The target is a peptide ABC transporter ATP-binding protein from Bacillus.

Target sequence: MDLITFKNMSKEFNSGKQTNRVLTDVNLTIKENELVMITGRSGSGKTTLLNIIAGLDKPTSGSYFYRNHDLTNKNYKQLADFRQNKIGIILQNYPLVDEKNVFENVKIPLWNSDLSKEKQEQHIIEMLRYVGLENKAKAYPKELSGGEAQRVATARALINDPDCILADEPTGSLDEESEQIIFDLLTDLHRVGKTIIIVTHNKDLAKQGERQINISNGVFHSVR

Starting binder sequence: RKIENFSDLTKEEKKEVAERIKEDFPEIFDEDGNLTPFGKMLLRIFLGHEYLEIVEEYIEENQ

Computed backbone of the complex, before any changes:
């Protein structure tokens, strides 16, 4: 089953009179239950691709489908509904809110949820147990190791039970042991039926995925 | 509570939503009462794009 489909998708950014094409004629299909590793150098278009998948940005041209739904011309409100219910996002640039404890950070995506307060608390505690941080619920981000903070960010990305997890350099600031712990959490989610898309410049980590795609100058190249 | 149709909200209801966000997330506002870059992304990514619009309108009306 196809989950994400791009047909001749391009993305450009205008700066004054210059046009910068960051993605060029992308044709890509990601199926349900895939573990996809996307590699490329800084500035290759990896983050732009993730932002378009997540509905945080729009293609300049071409088509974007999520399952059978055409997202190409949806406005940002319609994309936000899609993002909240379908996609969990782990971004290197958005760690934790320092003024909130672990429990409160994981709760953020539930802010206007229809779930009862009791169900929200149950889900948050279950998710913290899943990432091995149940006993840290009242800790604040400055009391956490980098690996612990990244596990909290992972729990936050998962709290709405998304079908697809997008991770942009989810281990880029971690030591080797912590990196493997986060990657193992993501592969466990893949094993239970989630679609996992990881953007990384770490080629050794990328070899552990099922499918590798390299982006160079906005153009996709199959690695295997 | 999940807001399903933002076009149905009155101006007063939008103001109440913005004030609730300011109460729950005071740290995403700077000293001048504007959203920080982090606050804009928190609203877009974790709460929803419509909440960003509501908060931005609220800030503009109070300037």

All structures and binding effects described here are computed estimates that experiments would have to confirm.

## Variant 1: L47R

L47R was predicted to weaken binding greatly relative to the starting design, the first baseline. L47, in the binder's second helix, had rested against the target's W111. With arginine there, the binder could not be placed reliably on the target, perhaps because a long, charged side chain fitted poorly where leucine had met the aromatic ring. The edit was dropped.

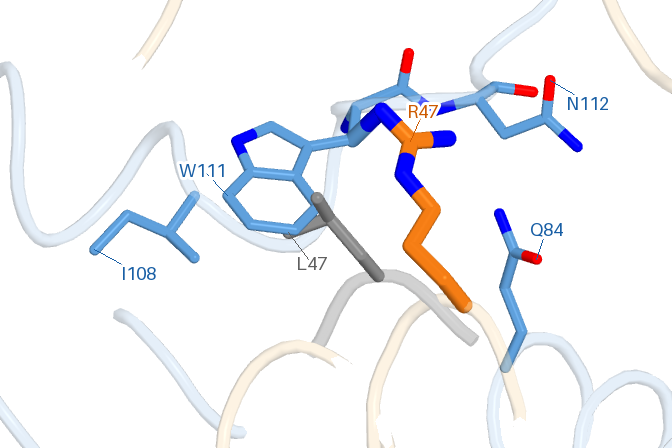
L47R near the target's Q84, I108, W111 and N112, with the old side chain in gray, the new one in orange and target residues in blue. Only one of the repeated predictions is pictured each time, with dashes for its possible hydrogen bonds; some don't hold up in repeat predictions, and the text doesn't count them.

## Variant 2: Y51F

Carrying Y51F, the binder improved on the baseline in predicted binding. Y51, in the third helix, had touched the target's W111 and N112 and hydrogen-bonded to N112. Phenylalanine gave up that bond but stayed against both residues, while binder D24 gained close contact with W111. The ring evidently mattered more than the hydroxyl, which may have been costly to remove from water. This variant became the baseline.

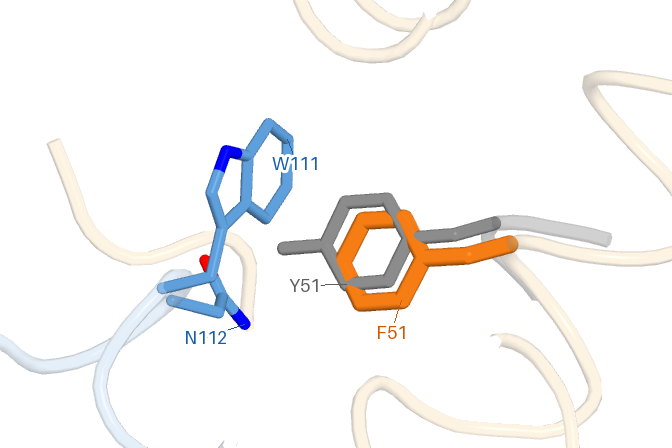
Y51F beside the target's W111 and N112.

## Variant 3: R20H

R20H seemed to hurt binding in the predictions. R20, in the binder's first helix, had lain against the target's W111, whereas histidine only grazed it. The shorter side chain probably lacked the reach to cover the indole ring, and arginine was retained.

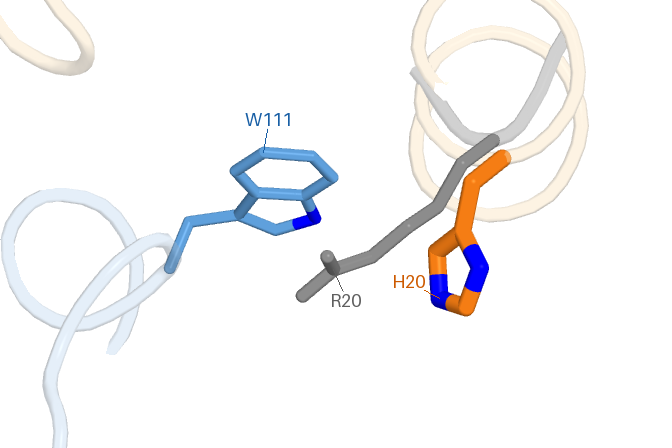
R20H with the target's W111.

## Variant 4: R44D

With R44D, the modelled complex appeared about as stable as the baseline. This second-helix position kept its backbone hydrogen bond to the target's R83, and aspartate added a salt bridge to the same residue. Elsewhere, binder E50 came near the target's like-charged D81, which may have offset the gain. The edit was not kept.

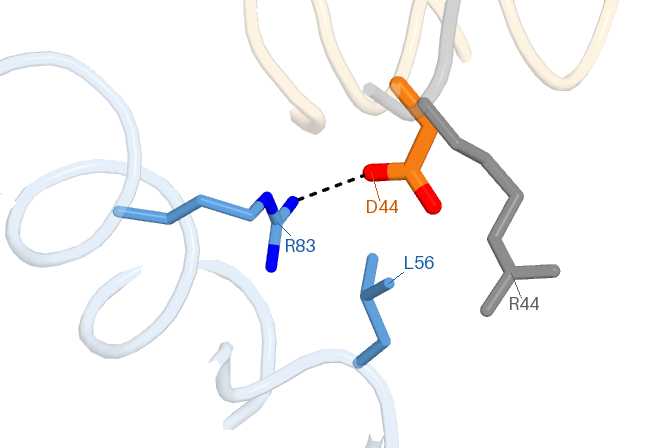
R44D near the target's L56 and R83.

## Variant 5: F46E

F46E strengthened predicted binding by a large margin. F46, in the binder's second helix, had leaned on the target's I108 and R156. Glutamate formed a salt bridge with R156 and a hydrogen bond with Y94, while fitting against Y94, I108 and P109. Binder F38 and L42 also gained contact with target Y94, and binder M41 with target N93.

The site apparently suited a side chain with a nonpolar stem and an acidic tip, able to satisfy polar groups that phenylalanine could not. The new baseline carried Y51F/F46E.

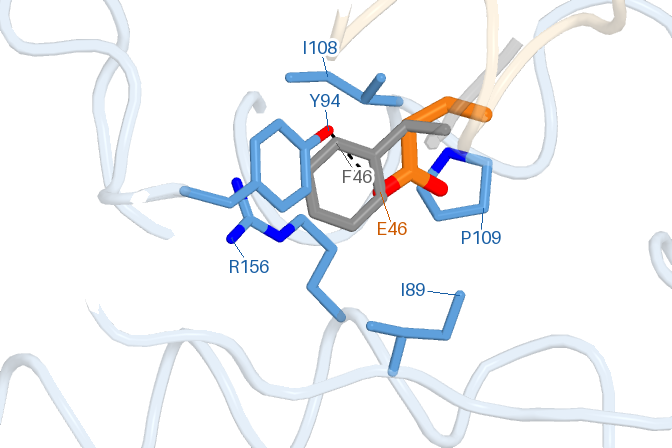
F46E among the target's I89, Y94, I108, P109 and R156.

## Variant 6: E50W

The binder carrying E50W was essentially unchanged in predicted binding. E50, in the third helix, had formed a salt bridge with the target's K77, and tryptophan kept only the close contact. Binder E53 also came against K77, while binder L42 left target Y94. The salt bridge seemed dispensable, or else was compensated for, and the baseline stood.

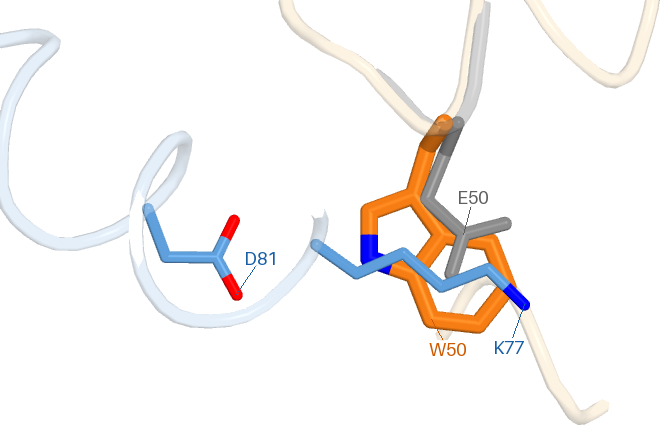
E50W near the target's K77 and D81.

## Variant 7: I3Q/E50T

Together, I3Q/E50T seemed to hurt modelled binding. I3, in the binder's N-terminal loop, had made a backbone hydrogen bond to the target's N112, but glutamine held no lasting contact. T50 touched target K77 without the salt bridge. Binder K2 also lost target D114, and binder F51 lost N112.

Since E50W had shed the same salt bridge at no evident cost, disturbance around the N-terminal loop was the likelier cause, though I3Q was not tested alone. Both edits were dropped.

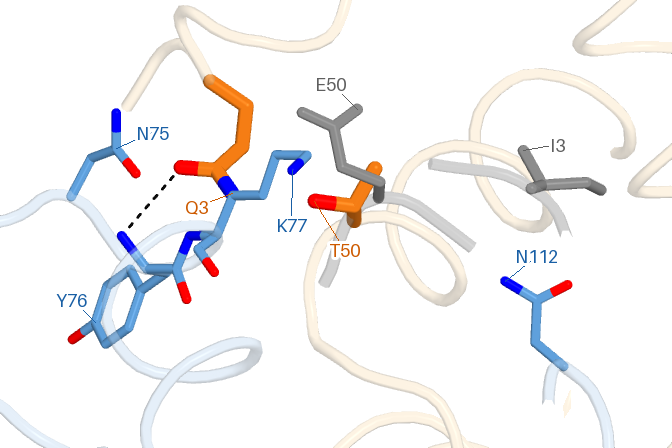
I3Q/E50T with the target's N75, Y76, K77 and N112.

## Variant 8: L47A

With L47A, the computed complex appeared far less stable than the baseline. Alanine still reached the target's W111, but the binder's backbone hydrogen bond from this position to target Q84 disappeared. Binder D24 also lost both its hydrogen bond and its close fit to W111. Leucine's nonpolar bulk probably helped seat the surrounding residues around that ring, and it was retained.

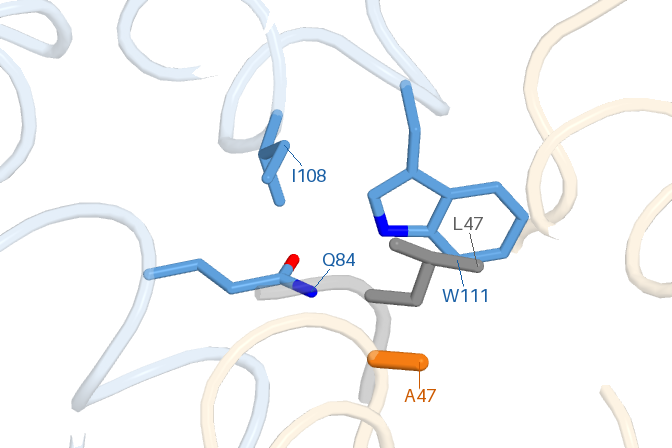
L47A near the target's Q84, I108 and W111.

## Variant 9: K15E

K15E left predicted binding about where it was. Neither lysine nor glutamate at this position in the binder's first helix made sustained contact with the target, which likely explained why reversing the charge mattered so little. The edit was not carried forward.

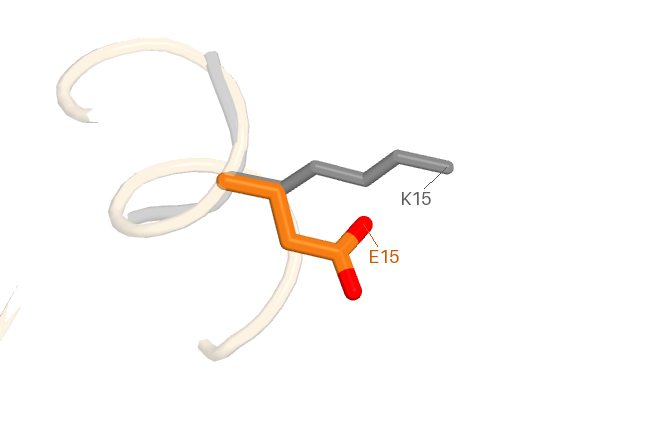
K15E, with no target residue close enough to be drawn.

## Variant 10: D24K/I45T

Carrying D24K/I45T, the binder was severely impaired in predicted binding. D24, in the first helix, had hydrogen-bonded to the target's W111 and to K100, the latter through a backbone group. I45, in the second helix, had nestled against target L56 and Y94 and made a backbone hydrogen bond to R83.

The variant gave no trustworthy bound arrangement. Lysine may have been repelled by K100, and the smaller, polar threonine may have covered the hydrophobic patch poorly, but the effects could not be separated. Neither edit was kept.

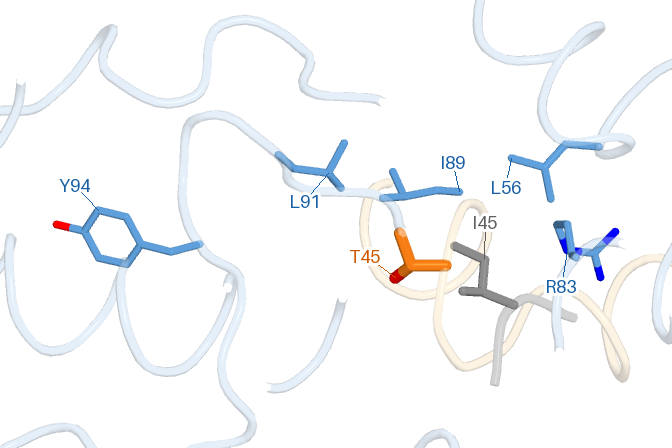
I45T among the target's L56, R83, I89, L91 and Y94.

## Variant 11: H49D/E50N

H49D/E50N seemed to help binding in the predictions. H49, in the binder's third helix, had touched the target's Y76 and K77. Aspartate kept those contacts, reached A80 and formed a salt bridge with R83. N50 stayed against K77 without a salt bridge, and binder E53 formed one with that lysine instead.

The acidic groups may have been better matched to this basic stretch of the target, although neither edit could be credited alone. Both joined Y51F/F46E in the baseline.

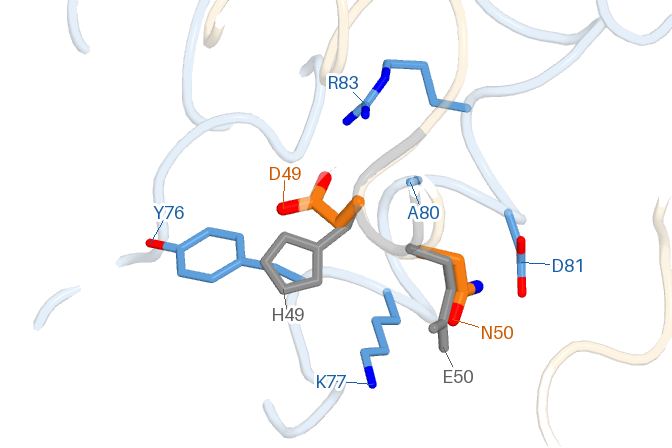
H49D/E50N beside the target's Y76, K77, A80, D81 and R83.

## Variant 12: R1K/L47E

With R1K/L47E, the modelled complex appeared much less stable than the baseline. R1, at the binder's N-terminus, had only brushed the target's N112, while L47 had sat against target W111. After the edits, the binder's position on the target was too uncertain to interpret. Given the results for L47R and L47A, losing leucine was the more probable cause. The pair was dropped.

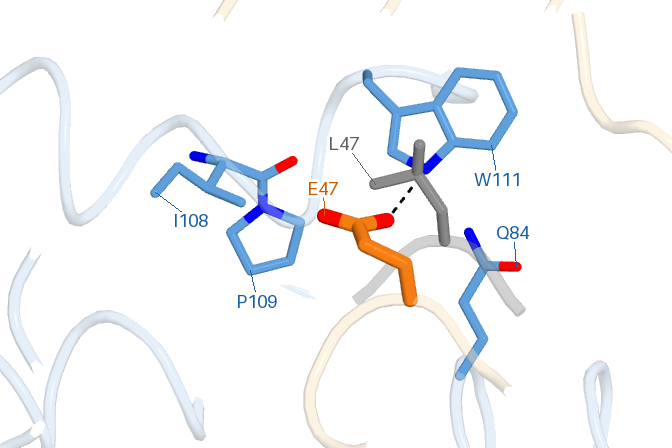
L47E near the target's Q84, I108, P109 and W111.

## Variant 13: E46Y/E53P

E46Y/E53P was predicted to weaken binding sharply. The binder's new tyrosine touched target I108, P109 and R156 and hydrogen-bonded to R156, but lost glutamate's salt bridge and its contacts with Y94. Binder F38 and L42 also came away from Y94, and binder M41 from target N93.

Proline at position 53 gave up all steady contact, including the salt bridge to target K77, and may have distorted the binder's third helix. Either edit could have accounted for the decline, and neither was kept.

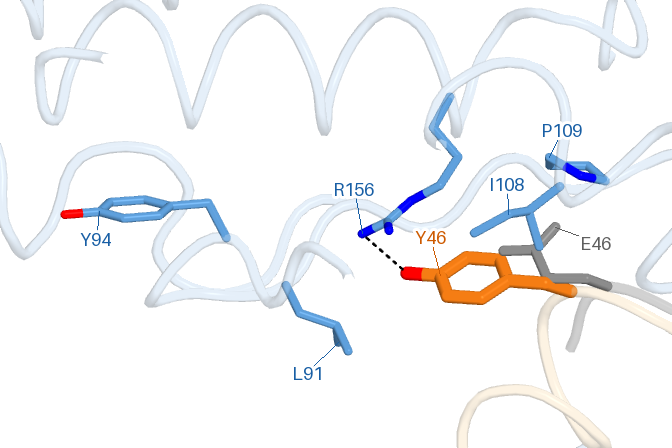
E46Y among the target's L91, Y94, I108, P109 and R156.

## Variant 14: F38Y

The binder carrying F38Y was roughly level with the baseline in predicted binding. Like phenylalanine, tyrosine at this second-helix position lay along the target's Y94, P95 and V97, and it added hydrogen bonds to the backbone of P95 and V97. These may have merely replaced bonds to water. Phenylalanine stayed.

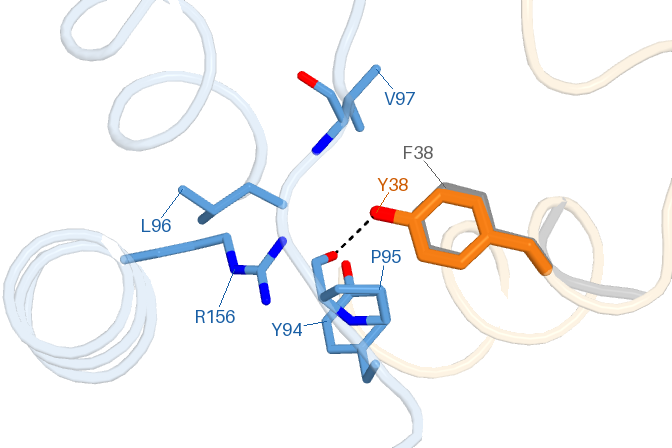
F38Y along the target's Y94, P95, L96 and V97, with R156 nearby.

## Variant 15: E46V

E46V seemed to hurt computed binding badly. Valine preserved the binder's nonpolar contacts with target Y94, I108 and P109, but could form neither the hydrogen bond to Y94 nor the salt bridge to R156. The contacts that binder F38, M41 and L42 had gained with F46E vanished too. This single edit suggested that the carboxylate anchored that part of the helix, and glutamate was retained.

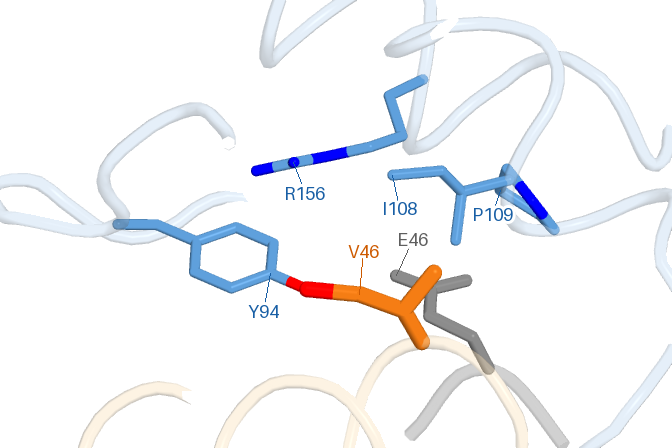
E46V with the target's Y94, I108, P109 and R156.

## Variant 16: F51W

With F51W, the predicted complex appeared far less stable than the baseline. Tryptophan still touched the target's W111 and N112. Binder L42 lost target Y94, but that had also happened harmlessly with E50W, so the contacts did not explain the drop. The larger ring may have crowded the site. The edit was dropped.

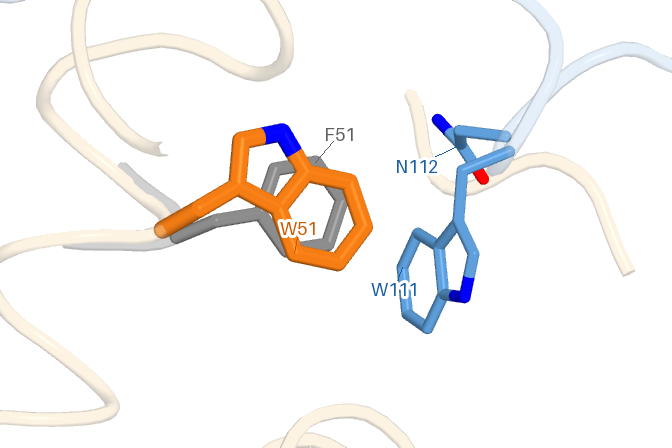
F51W beside the target's W111 and N112.

## The resulting design

The best design carried F46E/H49D/E50N/Y51F. Its predicted binding was far better than that of the starting design, and its interface was modelled with confidence.

Final binder sequence: RKIENFSDLTKEEKKEVAERIKEDFPEIFDEDGNLTPFGKMLLRIELGDNFLEIVEEYIEENQ

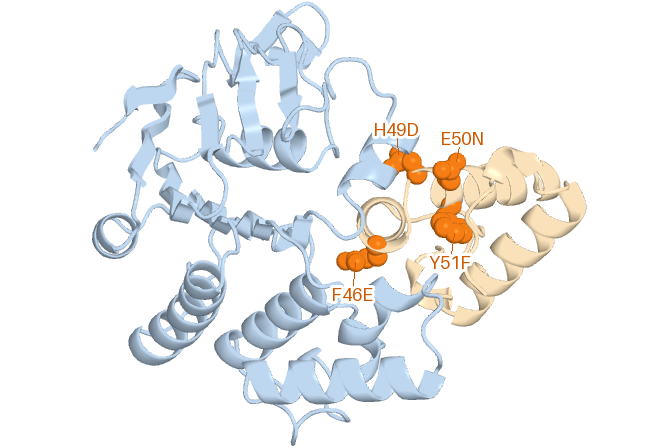
The whole final complex, with the target in pale blue, the binder in pale orange and the side chains that differ from the start as orange spheres.

## What the target wants from a binder

The predictions favored close, well-sized coverage of the target's W111, which was surrounded by binder R20, I21, D24, F25, L47 and F51. Position 47 did best with leucine, as every variant that shrank or charged it fared far worse. Position 51 preferred phenylalanine to tyrosine or tryptophan, and position 20 preferred arginine to histidine.

They also favored glutamate at binder position 46, pairing with target R156 and Y94, over the aromatic and branched residues tried there. Hydrophobic binder residues F38, M41, L42 and I45 lined the target surface around Y94. On the target's Y76 to R83 stretch, the preferred arrangement was binder D49 with N50, in which D49 paired with R83 and E53 with K77.

Binder positions 15, 38, 44 and 50 tolerated the single edits tried, and the extra polar bonds at 38 and 44 brought no predicted gain. Besides disturbing L47, E46 or F51, the predictions argued against I3Q, D24K, I45T and E53P, though each of these was seen only alongside another edit.